# Interface edits in a nanobody designed against a bacterial YdcH family protein

Target, the YdcH family protein: MPVPHDLLADLHVTADAFQALIDKDQTLHGLHKEYNAKDKEVLAAEKNGTNDAAVTRLRRERLLIKDKIERIIHPPK

Starting nanobody: QVQLQESGGGLVQAGGSLRLSCAASGSISNAFFLGWYRQAPGKEREFVAAILLSSILIYADSVKGRFTISRDNAKNTVYLQMNSLKPEDTAVYYCAVRLSVSRRGYYWGQGTQVTVSS

Here is the predicted structure of the unmutated complex.
């Protein structure tokens, strides 16, 4: 299961624990799929030399999805 | 509406152990999040340990192998067993509960002080 390293560390979950969460919770499962799709867009844009503004926008979108996942699992800061 | 009360804090020597308890005024057996946060003076509150979806245990890296979270559903109580305590573990420890994913609110206790002397 391709769960990005940065995502797991900030959530304080192992890969196995995160997999168990998304197996049990449809909202988390859907957000995880959105995160992976956006991450692929970011990596492709970085590899293809896409302009800095477009890459920055994609990275921000990925961060917003990560924030949604984090707020489901943990109390707000 | 759930009220939470922590207990079990105190002063302990480095290397020692404490067990914290958090008693809930209602059922927590199906809660989405049952867990512990801590806050040291001048620092942001940080995650310690939790039980998610009644069965998935998660721990902050700084406490893995030393702390164990558990619960007793009959007593509506969650526990934090803290072993091999370090001065860095000194903080107010707060119990937190979220009853369901669809309800975003958390219930918090008042906190219990843990002080680990060197």
């Amino acid at each position: 299961m391709p769960v990005p390293h940065d995502l797991l560390a900030d959530l304080h979950v192992t890969a196995d624990a995160f997999q168990a969460l998304i197996d049990k919770d449809q909202t988390l499962h859907g957000l995880h799929k959105e995160y992976n799709a956006k991450d692929k867009e970011v990596l492709a844009a970085e590899k293809n030399g896409t302009n800095d503004a477009a890459v920055t926008r994609l990275r921000r979108e990925r961060l917003l999805i990560k924030d949604k996942i984090e707020r489901i699992i943990h109390p707000p800061k | 509406q759930v009220q939470l009360q922590e207990s079990g804090g105190g002063l302990v020597q480095a290397g020692g152990s404490l067990r914290l308890s958090c008693a809930a005024s209602g059922s927590i057996s199906n809660a989405f999040f049952l867990g512990w946060y801590r806050q040291a003076p001048g620092k942001e509150r940080e995650f310690v340990a939790a039980i998610l979806l009644s069965s998935i245990l998660i721990y902050a890296d700084s406490v893995k192998g030393r702390f164990t979270i558990s619960r007793d559903n009959a007593k509506n109580t969650v526990y934090l067993q803290m072993n091999s305590l370090k001065p860095e573990d000194t903080a107010v420890y707060y119990c937190a509960v979220r009853l369901s994913v669809s309800r975003r609110g958390y219930y918090w206790g008042q906190g219990t002080q843990v002080t680990v002397s060197s």

The site comprised a helical patch on the target (A17, A20, L21, K24), neighbouring loop residues (H12, V13, D25) and the C-terminal stretch from R71 onward. The nanobody's CDR2 covered the helical patch, while CDR1, CDR3 and framework residues gathered around the C-terminal stretch.

All structures and changes in binding came from computation, not experiment. Numbering is sequential along each chain, not by an antibody scheme. Each design was made from, and compared with, the best so far, called the working design.

## L53F + Y106D

L53F + Y106D gave a poorer predicted binder. In CDR2, L53 had rested against target L21 and K24; in CDR3, Y106 had covered target H74, P75 and P76. The variant could not be placed reliably. Aspartate offers little surface to those rings, although either edit could have contributed.

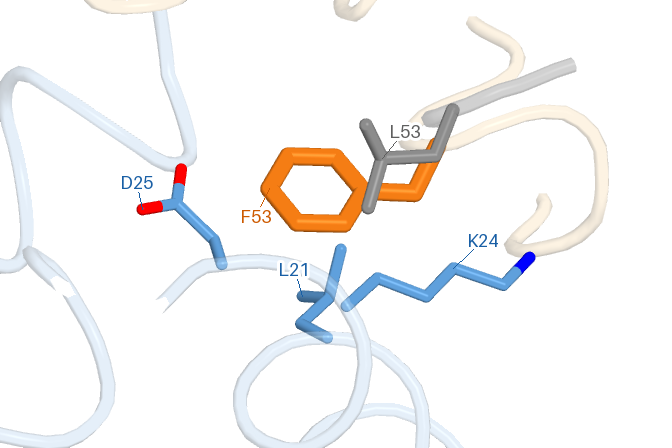
L53F near target L21, K24 and D25, with the old side chain gray, the new one orange and target residues blue. Here and below, any dashes link polar atoms that lie close in one sampled model; a bond that most other predictions lack is treated as absent in the text.

## I58N

I58N was predicted to be harmful. The CDR2 isoleucine had leaned on target V13, and with asparagine the binding mode became uncertain. A polar amide was probably a poor partner for valine.

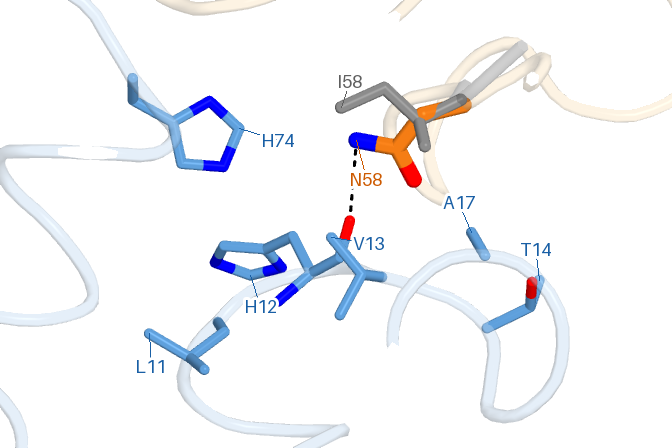
I58N near target H12, V13 and A17.

## Y59Q + V101A

Y59Q + V101A scored above the start and became the working design. CDR2 position 59 only grazed target H12, before and after. In CDR3, V101 had brushed target D25 and I72, whereas alanine made no lasting contact. These marginal contacts did not explain the gain.

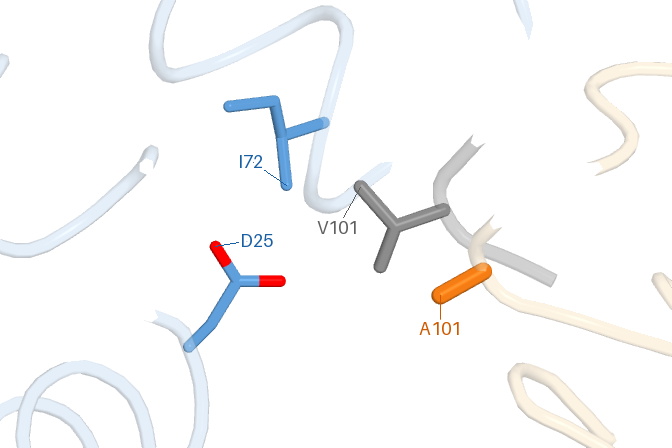
V101A near target D25 and I72.

## S55I + R98G

S55I + R98G scored far below the working design. CDR2 S55 had hydrogen-bonded to target K24, and CDR3 R98 to the backbone of target I72. Neither replacement side chain can form such bonds, which may explain why no dependable complex emerged.

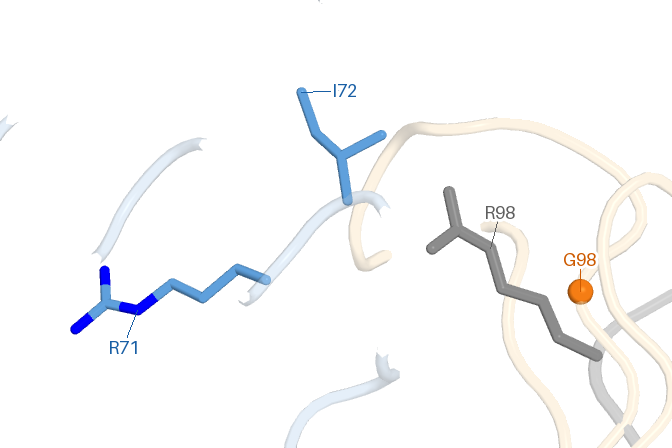
R98G near target R71 and I72.

## F33W + I56T

F33W + I56T was predicted to be harmless, but brought no gain and was not kept. The pose changed. In CDR1, F33 had touched target P75; tryptophan spread across I73 through P76 and hydrogen-bonded to the H74 backbone. In CDR2, threonine lost the contacts of I56 with target A17, A20 and L21. Gain and loss may have cancelled.

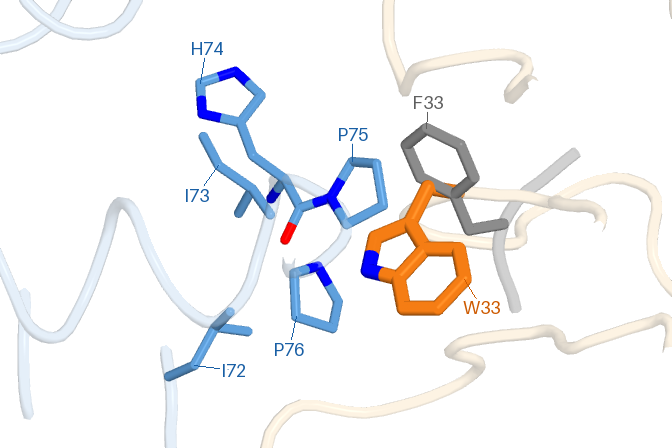
F33W beside target I72 through P76.

## I58M

I58M made a poorer predicted binder. Methionine retained the contact with target V13 and also reached I73, but nanobody F32 lost target I72 and S55 lost its bond to target K24. The longer chain may have disturbed the fit elsewhere.

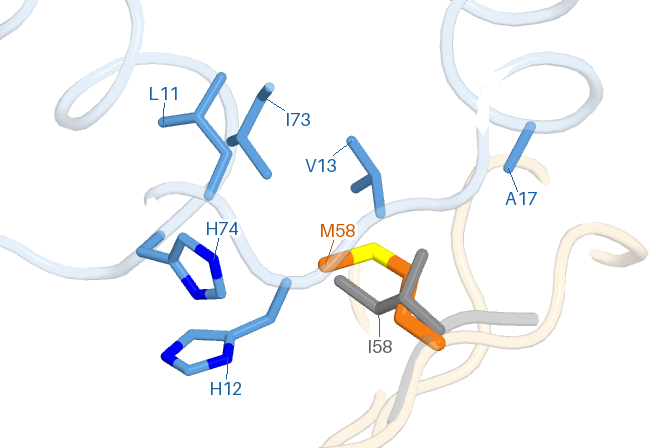
I58M near target V13 and I73.

## L53G + R104K

L53G + R104K was predicted to be very harmful. Glycine removed the side chain that had met target L21 and K24, while lysine preserved a CDR3 positive charge that had sat near target R71. The pose was unresolved. Lost packing seemed the likelier cause, though it was not isolated.

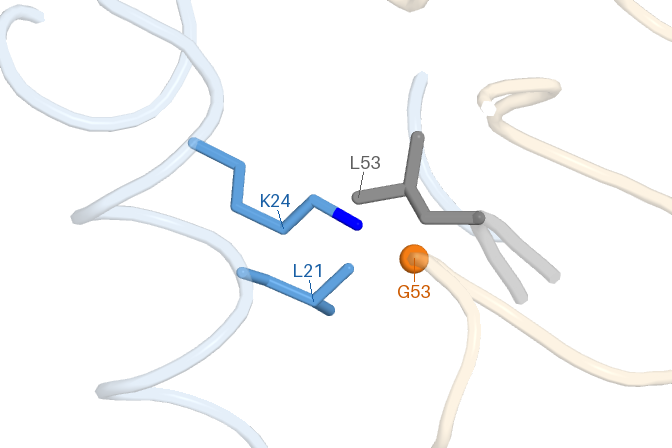
L53G near target L21 and K24.

## F33L + I56M

F33L + I56M was a much poorer predicted binder. Leucine replaced the ring against target P75, and flexible methionine replaced the branched side chain against target A17, A20 and L21. No clear docking remained, suggesting that hydrophobicity alone was insufficient at one or both positions.

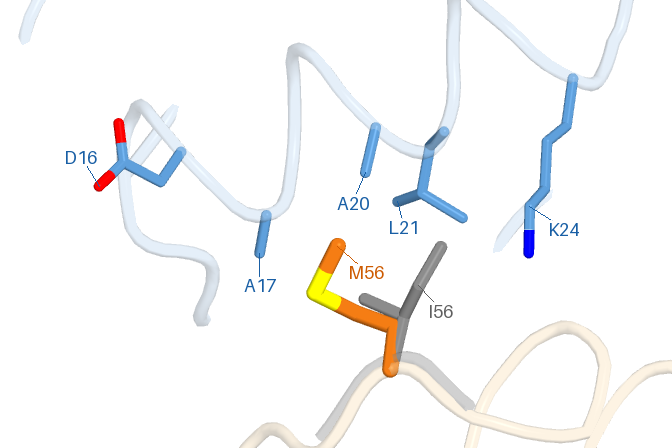
I56M laid onto the earlier design's pose, near target A17, A20 and L21.

## Y106R

Y106R scored far below the working design. Tyrosine had lain against target P75 and P76, and the arginine variant had no reliable placement. Proline rings pack well on aromatic faces, which a flexible, charged chain probably could not replace.

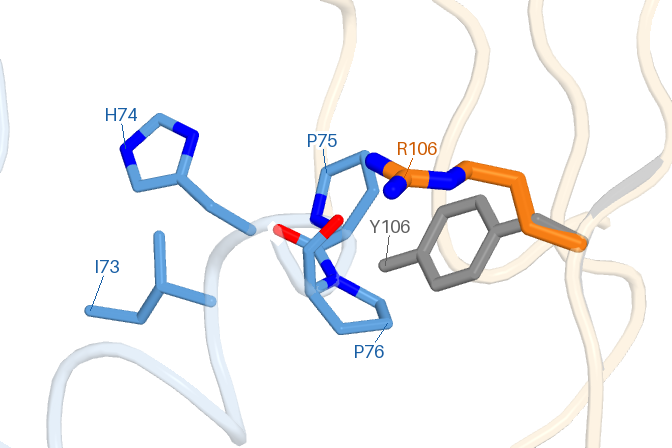
Y106R laid onto the earlier design's pose, near target H74, P75 and P76.

## L52S + I58Y

The prediction for L52S + I58Y was strongly harmful. CDR2 L52 had contacted target L21, and I58 target V13; the variant's orientation was uncertain. Serine may have been too small and polar, tyrosine too bulky, or both.

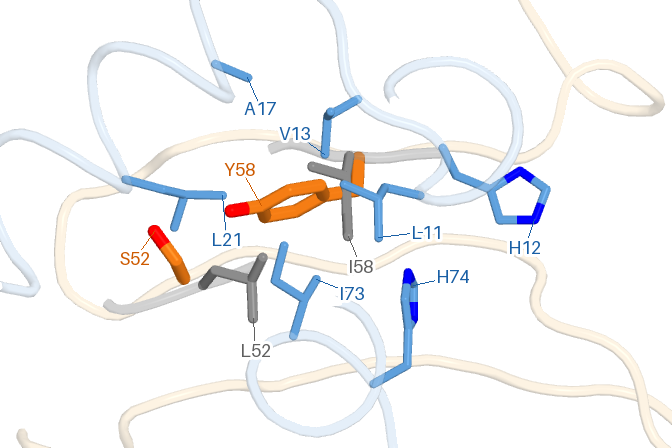
L52S + I58Y laid onto the earlier design's pose, near target V13 and L21.

## L52V + Q59F

L52V + Q59F scored below the working design and yielded no trustworthy pose. The shorter valine may have fallen short of target L21, but the large ring replacing Q59, which had only skimmed target H12, could also have interfered.

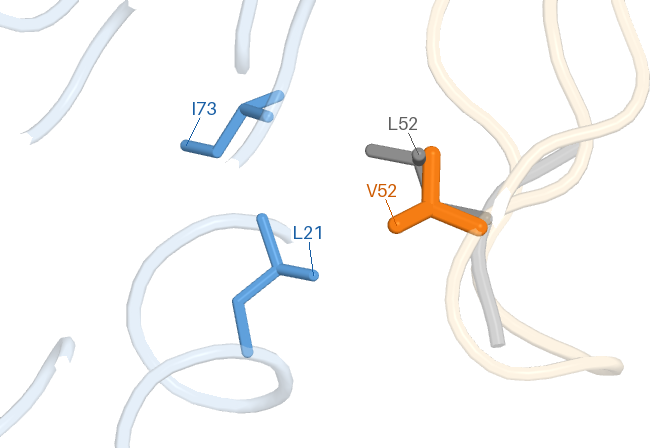
L52V near target L21 and I73.

## F33Y + L57E

F33Y + L57E was predicted to be harmful. Tyrosine kept the contact with target P75 and added I73, while glutamate in CDR2 lost leucine's faint contact with target A17. These small differences did not account for the decline.

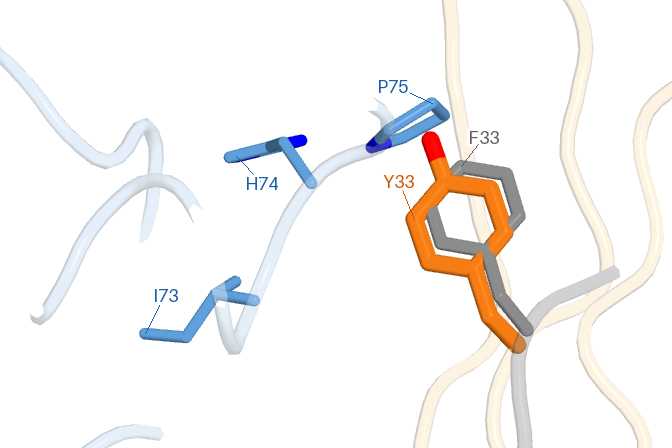
F33Y near target I73, H74 and P75.

## Q59T + R98G

Q59T + R98G produced a far poorer predicted binder, with no settled binding mode. Q59 had been peripheral to target H12, whereas R98 had bonded to the target I72 backbone. A second large drop involving R98G cast suspicion on the loss of arginine.

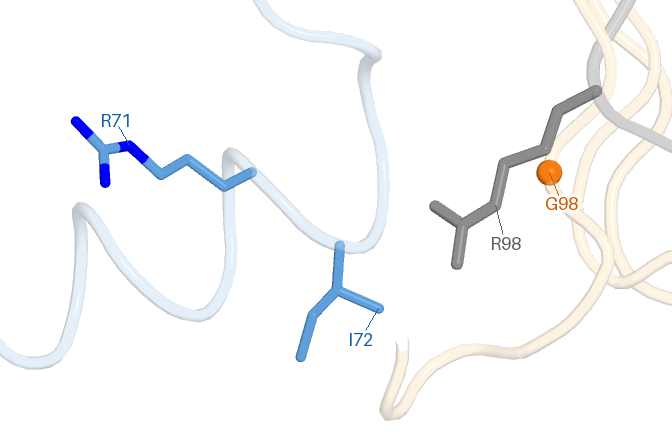
R98G near target R71 and I72.

## R98W

R98W alone was predicted to be highly harmful, and the complex was poorly defined. Bulk evidently did not replace arginine, whose long reach and hydrogen-bond donors probably suited the backbone carbonyl of target I72 at the helix end.

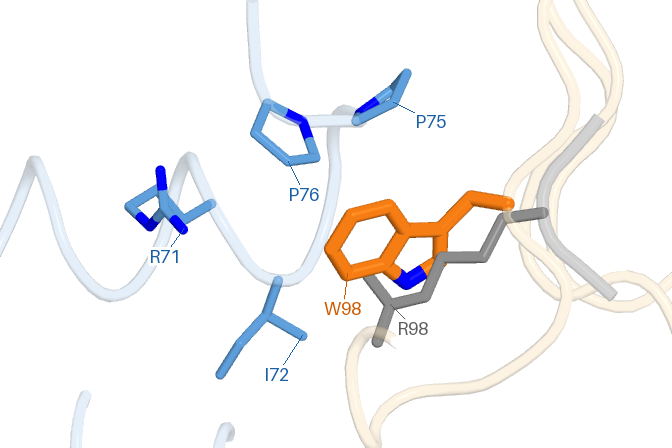
R98W near target R71, I72 and P75.

## Y106M

Y106M scored well below the working design, by a large margin. Methionine is hydrophobic but lacks the flat face that tyrosine presented to target P75 and P76, and no convincing pose was found. Together with Y106R, this suggested a preference for an aromatic ring.

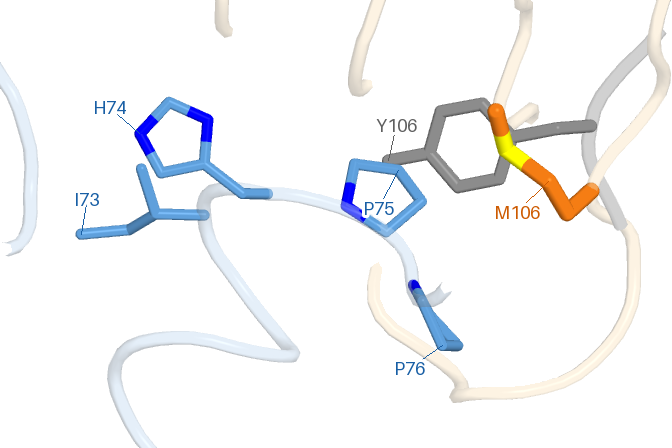
Y106M near target H74, P75 and P76.

## F33L + I58N

F33L + I58N was a far poorer predicted binder and could not be docked with confidence. It removed both the ring against target P75 and the nonpolar partner of target V13. I58N alone had cost less, albeit in the starting design, hinting that F33L added damage.

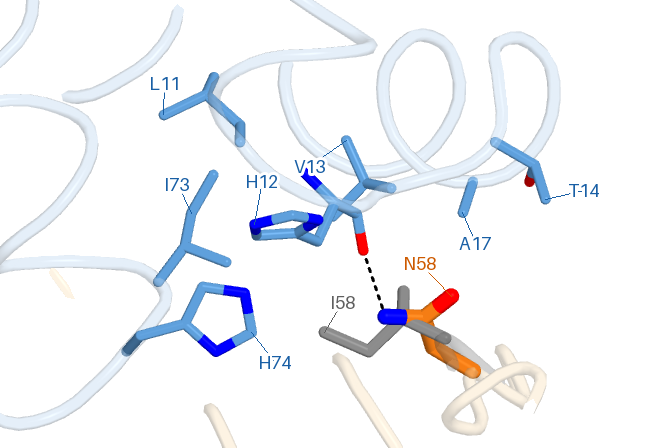
I58N near target H12, V13 and A17.

## L53F

L53F alone scored level with the working design and was not kept. Phenylalanine retained target L21 and K24 and reached D25, while nanobody I56 gained contact with K24. However, the F32 contact with target I72 and the S55 bond to K24 disappeared. This apparent even trade pointed to Y106D as the likelier problem in the first design.

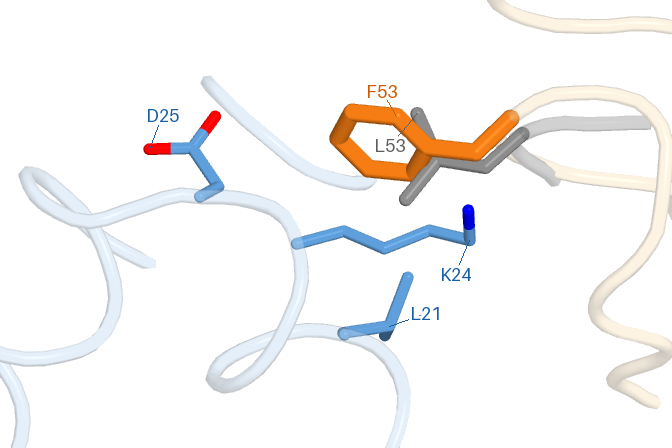
L53F near target L21, K24 and D25.

## F32Y

F32Y was predicted to be helpful and was carried forward. The CDR1 ring still lay against target I72, and its new hydroxyl allowed a hydrogen bond to target D25. Adding a polar bond without sacrificing packing plausibly explained the gain.

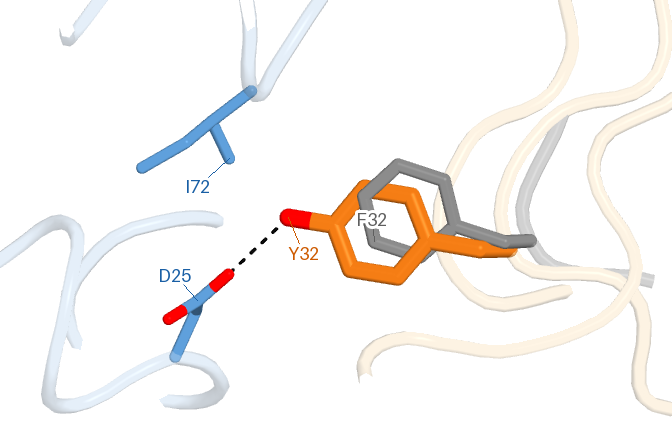
F32Y near target D25 and I72.

## R104S + Y106W

R104S + Y106W gave a better predicted binder and became the working design. Position 104 had no persistent target contact before or after. Tryptophan covered target H74 and P75 but, unlike tyrosine, not P76, and nanobody F33 lost P75. The broader ring or removal of positive charge near target R71 may have helped, but the contacts did not settle this.

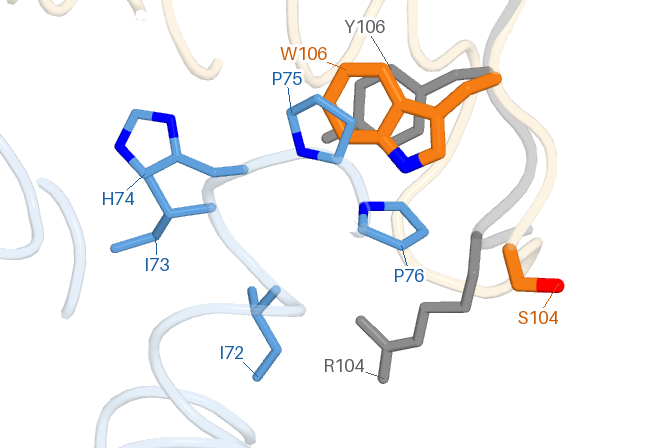
R104S + Y106W near target I72 through P76.

## The resulting design

The best design carried F32Y + Y59Q + V101A + R104S + Y106W. It was a far better predicted binder than the start, with a confidently modelled interface.

Final nanobody: QVQLQESGGGLVQAGGSLRLSCAASGSISNAYFLGWYRQAPGKEREFVAAILLSSILIQADSVKGRFTISRDNAKNTVYLQMNSLKPEDTAVYYCAVRLSASRSGWYWGQGTQVTVSS

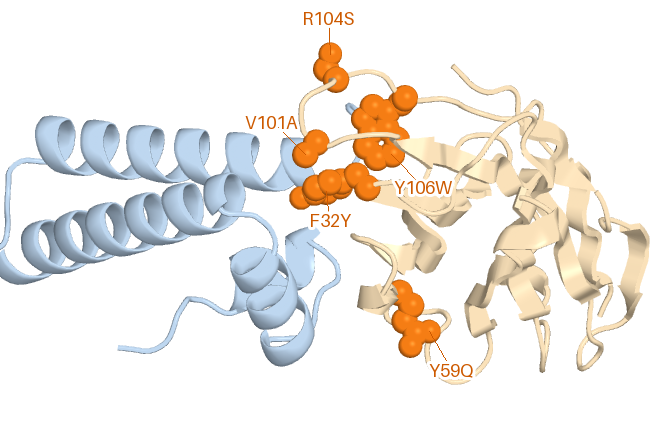
The whole final complex, with the target pale blue, the nanobody pale orange and side chains differing from the start as orange spheres.

## What the predictions favored

At the target's C-terminal stretch, the predictions favored an aromatic residue at nanobody position 106 against H74 and P75, and arginine at 98 bonding to the R71 and I72 backbone. Tyrosine at 32 usefully bridged target I72 and D25. Framework Y37, R45, F47 and W108 also engaged target H74 through P76, but were never varied.

On the target's nonpolar patch, the favored arrangement kept nanobody L52 and L53 against L21, I56 against A17, A20 and L21, and I58 against V13, with S55 bonding to K24. Position 53 tolerated phenylalanine, whereas 58 preferred isoleucine to both asparagine and methionine.

The predictions argued against non-aromatic residues at 106 and against replacing R98. Less certainly, because the edits were paired, they disfavored leucine at 33 and smaller side chains at 52 and 53. Extra contacts at one position brought no predicted gain when established ones were lost elsewhere.